# A nanobody against a Cenarchaeum DUF5615 protein

The target is a DUF5615 domain-containing protein from an unclassified Cenarchaeum, possibly just one domain of it. The site centres on a helix displaying H45, V46, S49, Y50, L52, D53 and N54. It is bordered by a loop running through P36 to S43, and by D71, Q72 and V74.

Target sequence: MGTSVLVDAQTKGWGTDNEEQIRQAYTDVKYVGESPNLPSDSSDHVIASYCLDNDCDLLTQDKKAYTPWLDQGVDKVHISIFSRGKQTIYLVQKA

Starting nanobody: DVQLVESGGGLVQPGGSLRLSCAASESISRINSLAWYRQGPGEQRELVAVITNNGFTDYADSVKGRFTISRDNAKNMVYLLMSNLRPEDTAVYYCNRLDYTPWGQGTQVTVSS

The predicted pose of the binder on its target:
């Protein structure tokens, strides 16, 4: 089964620098703002909605990024630490 | 697998208004995000407006305060009400799911004096 992840705009720098690490866990890696179809100023609700419609996890520096997922009717959201370093990178997943 | 067909475009003078419609071939109630995009001459397609099932909306800065997206899940319709139109709003407008292919034919909006 293919696995997709979206890297939010604030996390893009880390994501591009660490894409090999991301691709060890995910086959499809996308970045907010990479195309005009999901622009870099997309709100947290738009990002959550995209992830839910596309069965896509989220990489973010904001551990509270799960909140819009719950607003859209998801029963449970799992948050874990994807990477520890100069900045902690969280992984947000539908449970 | 859901087909989205755009309509309602036309020629309008600056300051005018249009309402675009997007008719879905199947129920949209399970599609959380629906959006309008536009592509002007020689430009990349850009996201204009998004609406979610719980009613959250978001807009490109260039259209905030002038455009309103809405959806009617019972009628399988998405709408874009465009007010105070400007020449730079001239484009083919597309209705789609966020960052999804294929694209419809779109509907042409031309704002010209």
């Amino acid at each position: 089964m293919g696995t997709s992840v979206l890297v939010d705009a604030q996390t893009k720098g880390w994501g591009t620098d660490n894409e090999e690490q991301i691709r060890q866990a995910y086959t499809d890696v996308k970045y907010v703002g990479e195309s005009p179809n999901l622009p870099s100023d997309s709100s947290d609700h738009v990002i959550a909605s995209y992830c839910l419609d596309n069965d896509c996890d989220l990489l973010t520096q904001d551990k509270k990024a799960y909140t819009p997922w719950l607003d859209q009717g998801v029963d449970k959201v799992h948050i874990s630490i994807f990477s520890r370093g100069k900045q902690t990178i969280y992984l947000v997943q539908k449970a | 697998d859901v087909q989205l067909v755009e309509s309602g475009g036309g020629l309008v003078q600056p300051g005018g208004s249009l309402r675009l419609s997007c008719a879905a071939s199947e129920s949209i109630s399970r599609i959380n995000s629906l959006a309008w995009y536009r592509q002007g001459p020689g430009e990349q397609r850009e996201l204009v407006a998004v609406i979610t099932n719980n009613g959250f909306t978001d807009y490109a800065d260039s259209v905030k305060g002038r455009f309103t997206i809405s959806r009617d899940n019972a009628k399988n319709m998405v709408y874009l009400l465009m007010s105070n139109l400007r020449p730079e709003d001239t484009a083919v407008y597309y209705c789609n799911r966020l960052d999804y292919t294929p694209w419809g034919q779109g509907t042409q909006v031309t704002v010209s004096s």

Numbering is sequential along each chain, not by an antibody scheme. All structures and binding effects here are computed, not measured. Each round alters the best design so far, the parent.

## CDR contacts along the helix

Round 1. Assuming the binder acquires F56E and L98Y, the complex is predicted to be less stable. In the parent, F56 of CDR2 rests on target H45, and L98 of CDR3 on target Y50. The variant cannot be placed reliably, so neither substitution can be singled out.

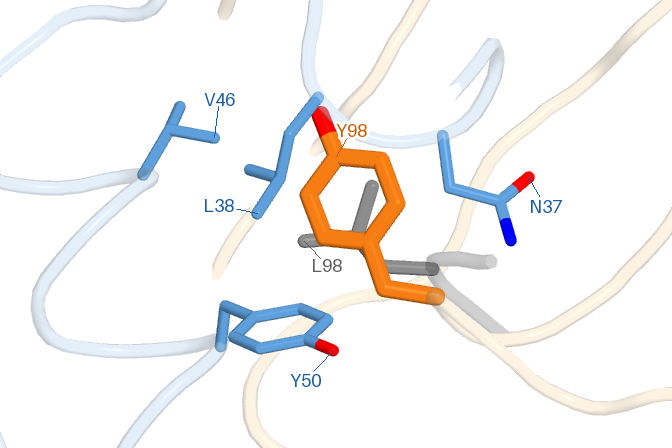
L98Y near target N37, L38, V46 and Y50, with the old side chain gray, the new one orange and target residues blue. Dashes in these pictures mark polar contacts in a single prediction; the description keeps to bonds found in a majority of the models.

Round 2. The N53R/D58A variant keeps about the parent's predicted binding strength. In CDR2, position 53 goes from no steady contact to a hydrogen bond with the backbone of target Q72. A58 gives up aspartate's bond to target S43 but lies against P39 and V46. The pose shifts, trading other hydrogen bonds too, and gains plausibly cancel losses. The parent stays.

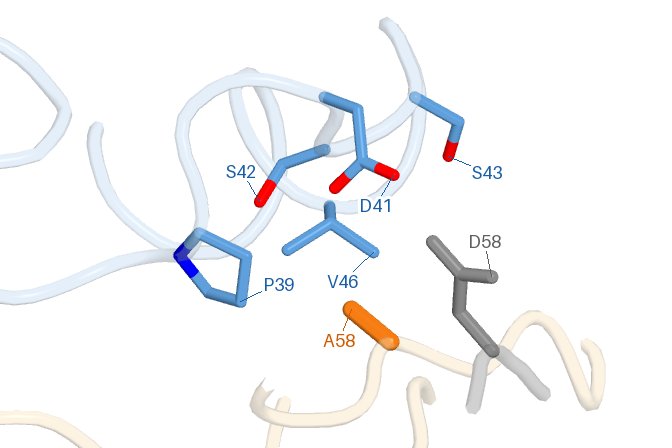
D58A beside target P39, S43 and V46.

Round 3. N32Y with L98Y weakens predicted binding. The parent's N32, in CDR1, hydrogen-bonds to target S49 and Q72, and through its backbone to D53. The variant's placement is uncertain, but both losing pairs contain L98Y, hinting that tyrosine suits the spot against target Y50 less well than leucine.

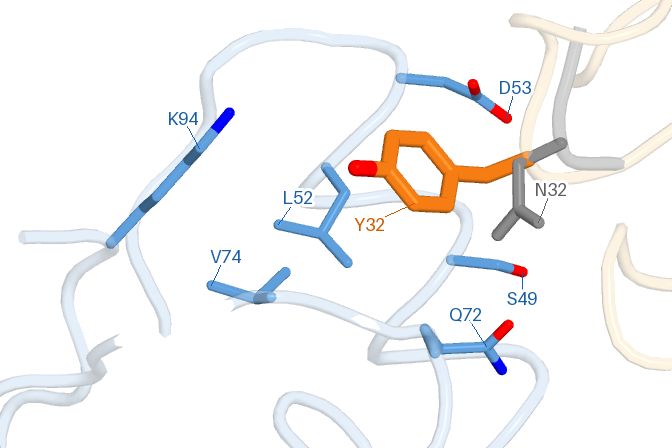
N32Y among target S49, L52, D53, Q72 and V74.

Round 4. Under S33K and R97D, interaction is expected to be disfavoured. Binder S33 bonds to target S49 and, by its backbone, D53, while R97 of CDR3 has no steady partner. No dependable pose emerges. Lysine may be too long for this close approach, or the new aspartate may repel target D53.

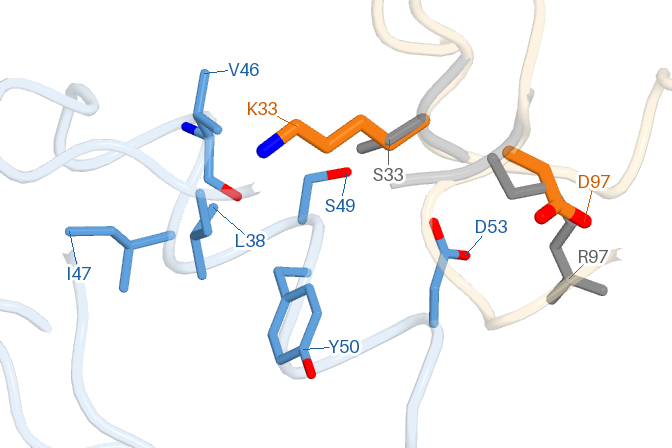
S33K and R97D near target S49, Y50 and D53, with the variant laid onto the parent's pose.

## The N37 loop and the start of the helix

Round 5. Computed for L98F with D99V: weaker binding. Both parent residues, in CDR3, lean on target Y50, and D99 also contacts and hydrogen-bonds to target N37. Valine's side chain cannot make that bond, and phenylalanine adds bulk. Either could matter, since the variant has no trustworthy placement.

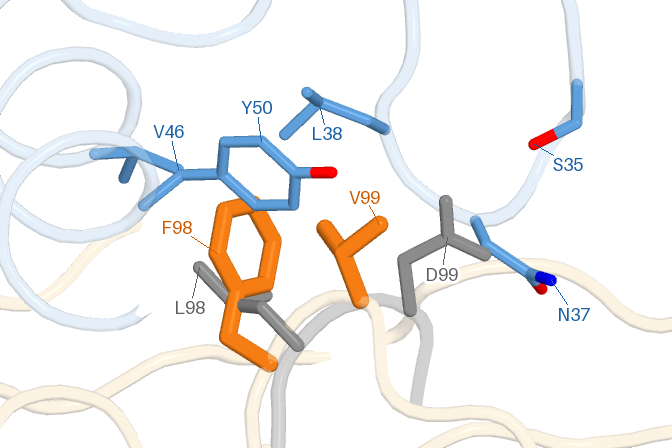
L98F and D99V near target N37, L38 and Y50, with the variant laid onto the parent's pose.

Round 6. The binder is altered by F56L and D99Y, and its modelled grip loosens. A smaller hydrophobe replaces the ring on target H45, and a ring replaces the carboxylate at target N37. The new contacts are unresolved, though losing D99 is common to this round and the previous one.

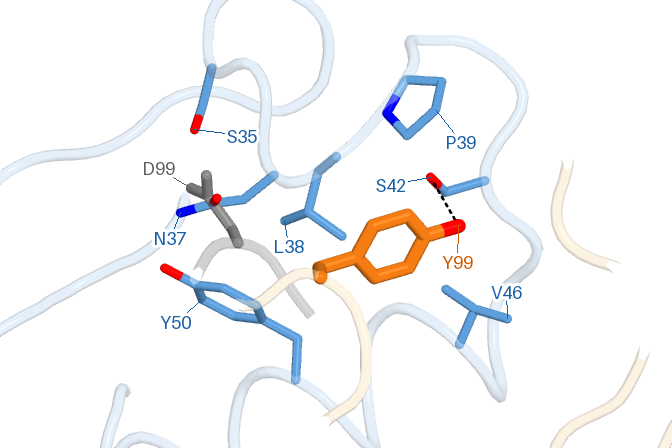
D99Y near target S35, N37, L38 and Y50.

Round 7. With S33T and D58Y, the complex is predicted to be less stable. Threonine keeps the hydroxyl that bonds to target S49 but adds a methyl branch, and tyrosine is much larger than the aspartate beside target S43 and V46. Crowding at either is conceivable, but there is no firm pose to check.

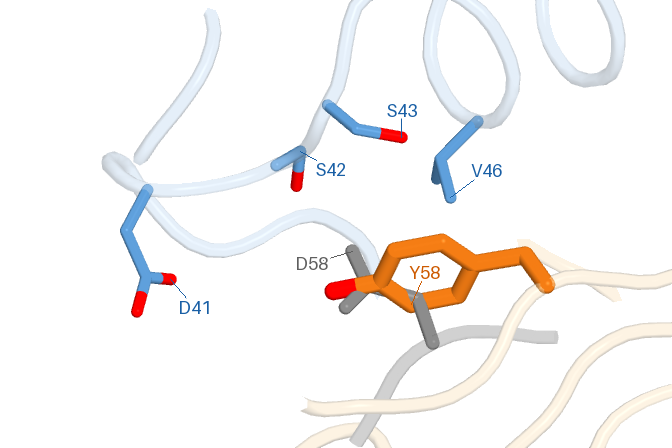
D58Y beside target D41, S42, S43 and V46.

Round 8. The T52V/D58G variant roughly matches the parent's predicted strength. In CDR2, T52 only grazes target S49, whereas V52 rests against Q72. G58 loses the contacts with target S43 and V46. Elsewhere, binder S33 gains a bond to target D53, and binder D99 loses its bond to N37. As in round 2, the aspartate at 58 looks dispensable, at least alongside another change. The parent stays.

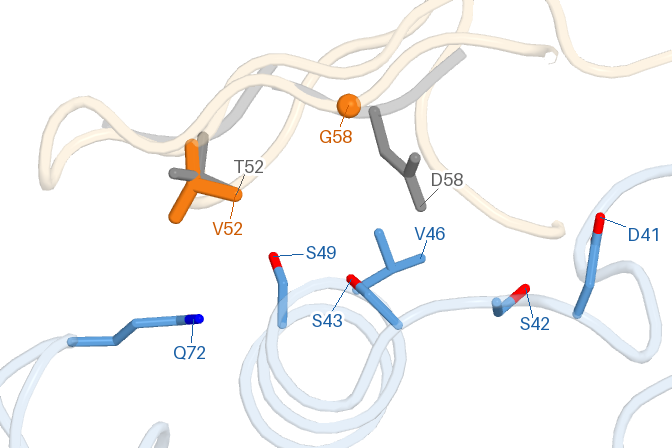
T52V and D58G with target S43, V46, S49 and Q72.

## Around S49 and D53

Round 9. S33T with N54S weakens predicted binding. Binder N54, in CDR2, bonds to the backbone of target D71, which a shorter serine might not reach. The variant's position is again uncertain. S33T has now lost with different partners, suggesting little spare room where CDR1 meets the helix.

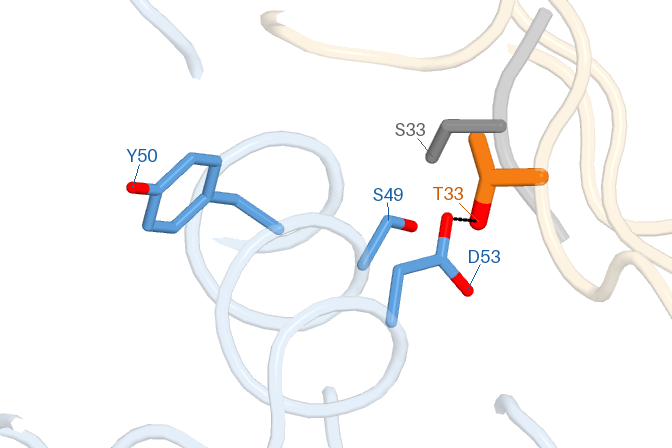
S33T facing target S49, Y50 and D53.

Round 10. Under S33G and F56E, interaction is expected to be favoured, and this becomes the parent. G33 loses serine's bond to target S49 but keeps the backbone bond to D53, and E56 lies on target H45 as phenylalanine did. Binder N32 trades its bonds to S49 and Q72 for contact with S49 and D53 and a further bond to D53. Glycine may let CDR1 settle closer, consistent with the losses for lysine and threonine, though neither substitution is isolated.

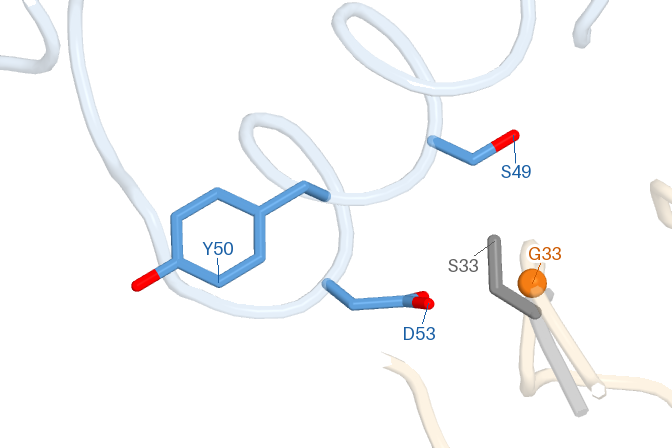
S33G facing target S49, Y50 and D53.

Round 11. Computed for I31R with N32K: much weaker binding. In CDR1, I31 just brushes target D53, while N32 bonds to it and nestles against S49. Positive charges near an aspartate look attractive, yet the variant finds no reliable seat. Perhaps long, flexible side chains cannot reproduce that fit.

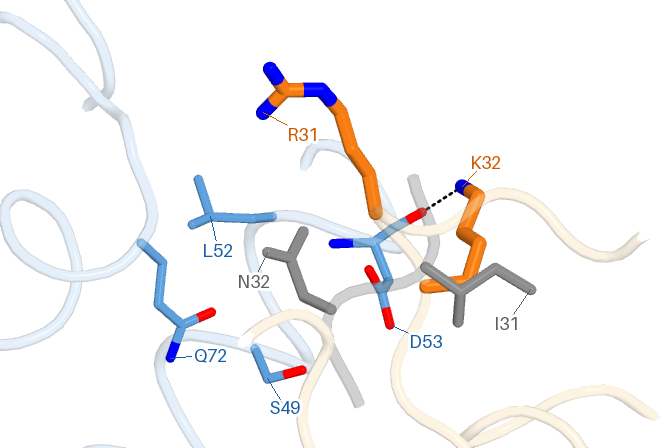
I31R and N32K near target S49, L52, D53 and Q72.

Round 12. The binder is altered by D58K and D99E, and its modelled grip loosens sharply. The parent's D58 bonds to target S43, and D99 to target S35 and N37. Lysine reverses one charge, and glutamate carries the other a carbon farther out. With no credible pose, length is only a suspect at either position.

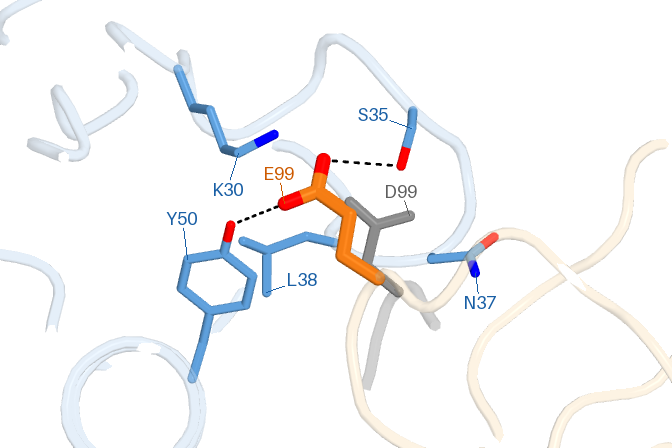
D99E near target S35, N37, L38 and Y50.

Round 13. Given N32S and D99W, the complex is predicted to be far less stable. Serine offers target S49 and D53 less surface than asparagine, and tryptophan puts a large ring into the polar contact with target S35 and N37. The variant cannot be located with confidence, but every replacement of D99 has accompanied a loss.

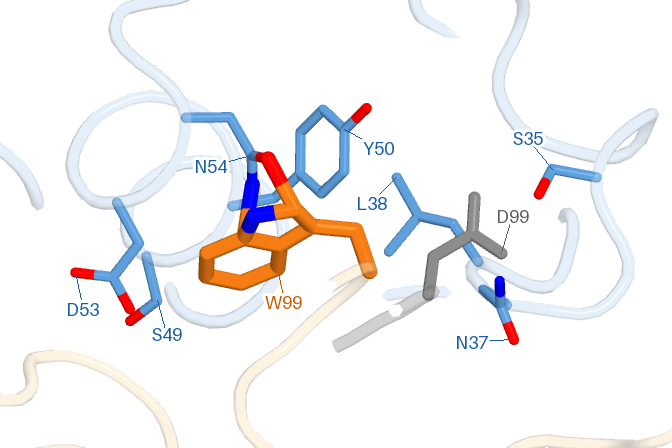
D99W near target S35, N37, L38 and Y50.

Round 14. The N32Y/N53S variant gains predicted strength and becomes the parent. Asparagine at 32 engaged only target S49 and D53. Tyrosine bonds to both through its backbone and also spreads over L52, Q72 and V74, a partly hydrophobic patch suited to a ring. Binder S53 bonds to Q72, where asparagine had no steady contact, so credit may be shared. N32Y's loss in round 3 may reflect its partner L98Y, or the serine then at 33.

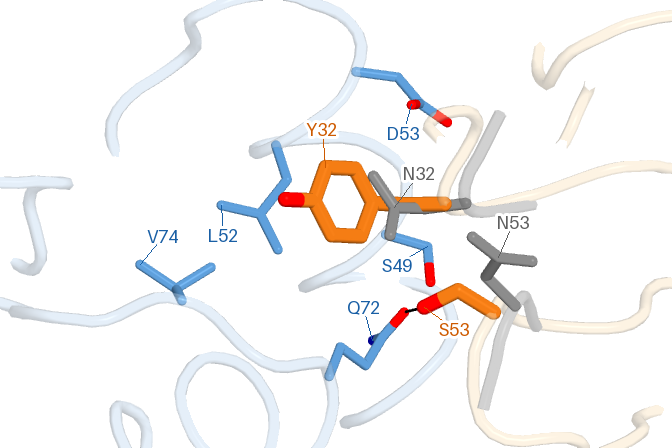
N32Y and N53S with target S49, L52, D53, Q72 and V74.

## CDR3 against Y50

Round 15. R97I with L98Y greatly weakens predicted binding. Binder L98 now lies against both S49 and Y50 of the target, while R97 has no steady contact. The variant's pose is too uncertain to interpret. Both suspects have appeared before, since losing R97 and enlarging L98 each accompanied earlier losses.

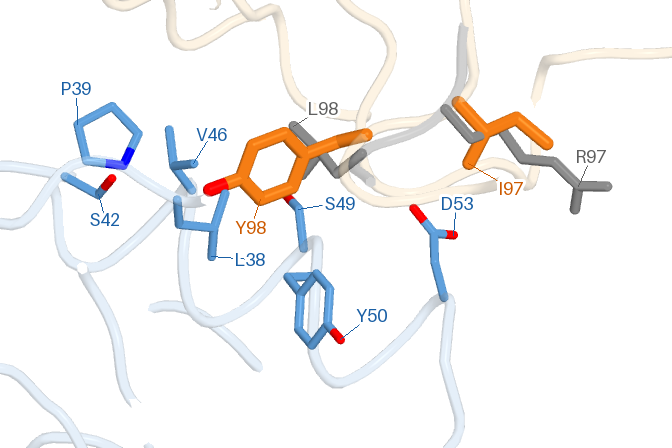
R97I and L98Y near target S49, Y50 and D53, with the variant laid onto the parent's pose.

Round 16. Under D58A and L98Y, interaction is expected to be strongly disfavoured. Y98 keeps leucine's partners, reaches target L38 and D53, and bonds to S49 and the V46 backbone. A58 loses the S43 bonds and only skims the surface. Binder Y32 loses its backbone bond to S49, and binder T52 moves from H45 to V46 and S49. These contacts alone do not explain so large a loss. Since D58A was tolerated earlier, the likelier cause is the ring at 98 unsettling its neighbours.

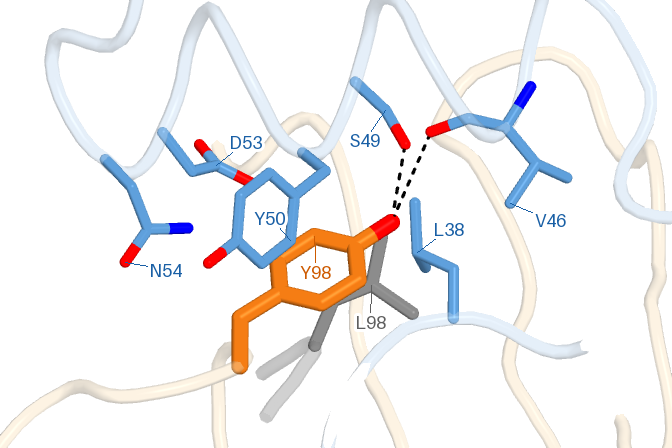
L98Y among target L38, V46, S49, Y50 and D53.

## The Q72 edge

Round 17. Computed for S53R with Y100K: tighter binding, making this the parent. Binder S53 bonded to target Q72, and R53 now does so through its backbone. In CDR3, Y100 had no steady contact, while K100 comes just within reach of target D53 and N54. Binder R45 and D99 gain backbone-mediated bonds with target N37. Positive charge may suit this aspartate-rich site, but neither new residue forms a salt bridge, and arginine at 53 came with no net gain in round 2.

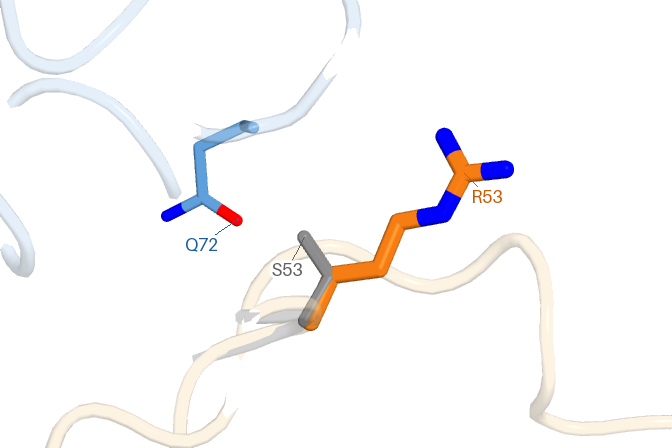
S53R beside target Q72.

Round 18. The binder is altered by Y32N and T52V, and its modelled grip loosens. N32 still touches target S49, L52 and D53, and bonds to D53, but loses Q72, V74 and the backbone bond to S49. Binder R53 also lets go of Q72. V52 rests on target H45 just as threonine did, so the missing ring is the more probable cause.

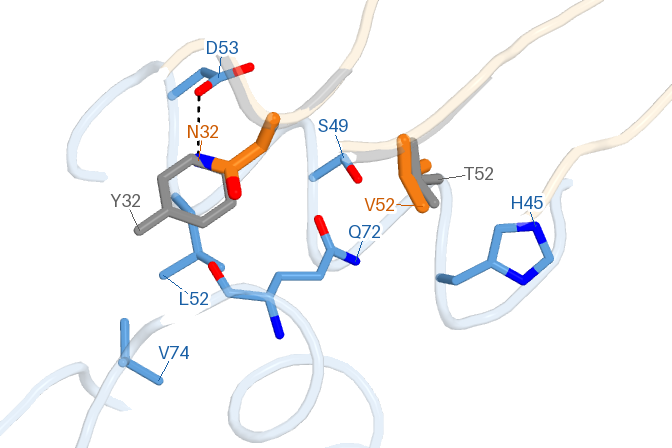
Y32N and T52V with target H45, S49, L52, D53, Q72 and V74.

Round 19. With Y32H and E56T, the complex is predicted to be about as stable as before, and the parent stays. H32 preserves tyrosine's backbone bonds and most of its footprint, losing target V74 but adding a bond to Q72. T56 takes glutamate's place on target H45. A smaller ring apparently serves at 32, and 56 seems not to need a charge.

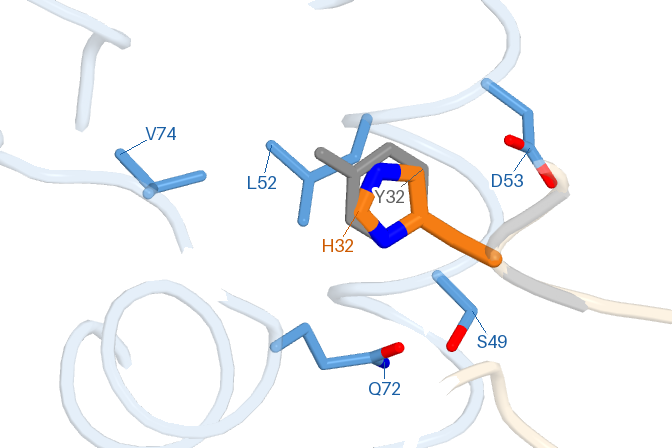
Y32H among target S49, L52, D53, Q72 and V74.

## The whole interface

The best design comes from round 17 and carries N32Y, S33G, N53R, F56E and Y100K. It is predicted to bind far better than the starting nanobody, with moderate confidence in the modelled interface.

Final sequence: DVQLVESGGGLVQPGGSLRLSCAASESISRIYGLAWYRQGPGEQRELVAVITRNGETDYADSVKGRFTISRDNAKNMVYLLMSNLRPEDTAVYYCNRLDKTPWGQGTQVTVSS

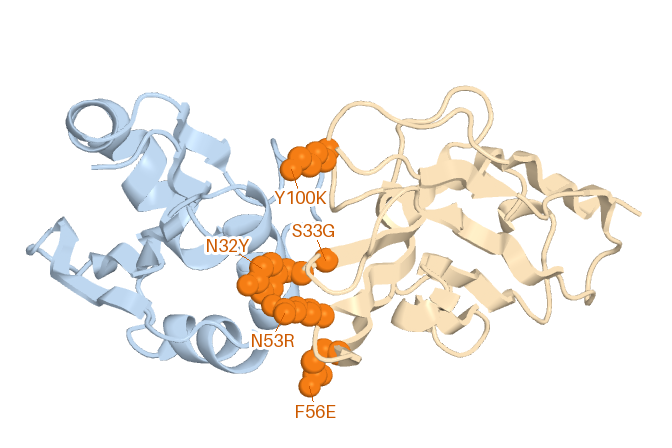
The final complex, with the target pale blue, the binder pale orange and side chains that differ from the start as orange spheres.

Substitutions came in pairs, so individual preferences are inferences. The predictions favour a ring, tyrosine or histidine, at binder position 32, covering target S49, L52, D53 and Q72. They favour glycine at 33, with both backbones bonding to D53. In CDR2, binder R53 and N54 hold the target's D71–Q72 edge, largely through backbone bonds, while 56 accepts glutamate or threonine on H45. Binder D58 meets target S43 and V46, and small replacements can be tolerated there.

In CDR3, the predictions favour leucine at 98 against target Y50, aspartate at 99 beside N37, and arginine at 97, which ends up in a salt bridge with D53. Lysine at 100 may help. The binder's framework contributes too, with Y37 and R45 at target N37 and L47 on P39. The changes to avoid, judging by the predicted losses, are anything larger than serine at 33, tyrosine or lysine at 58, aromatics at 98, and replacing R97 or D99.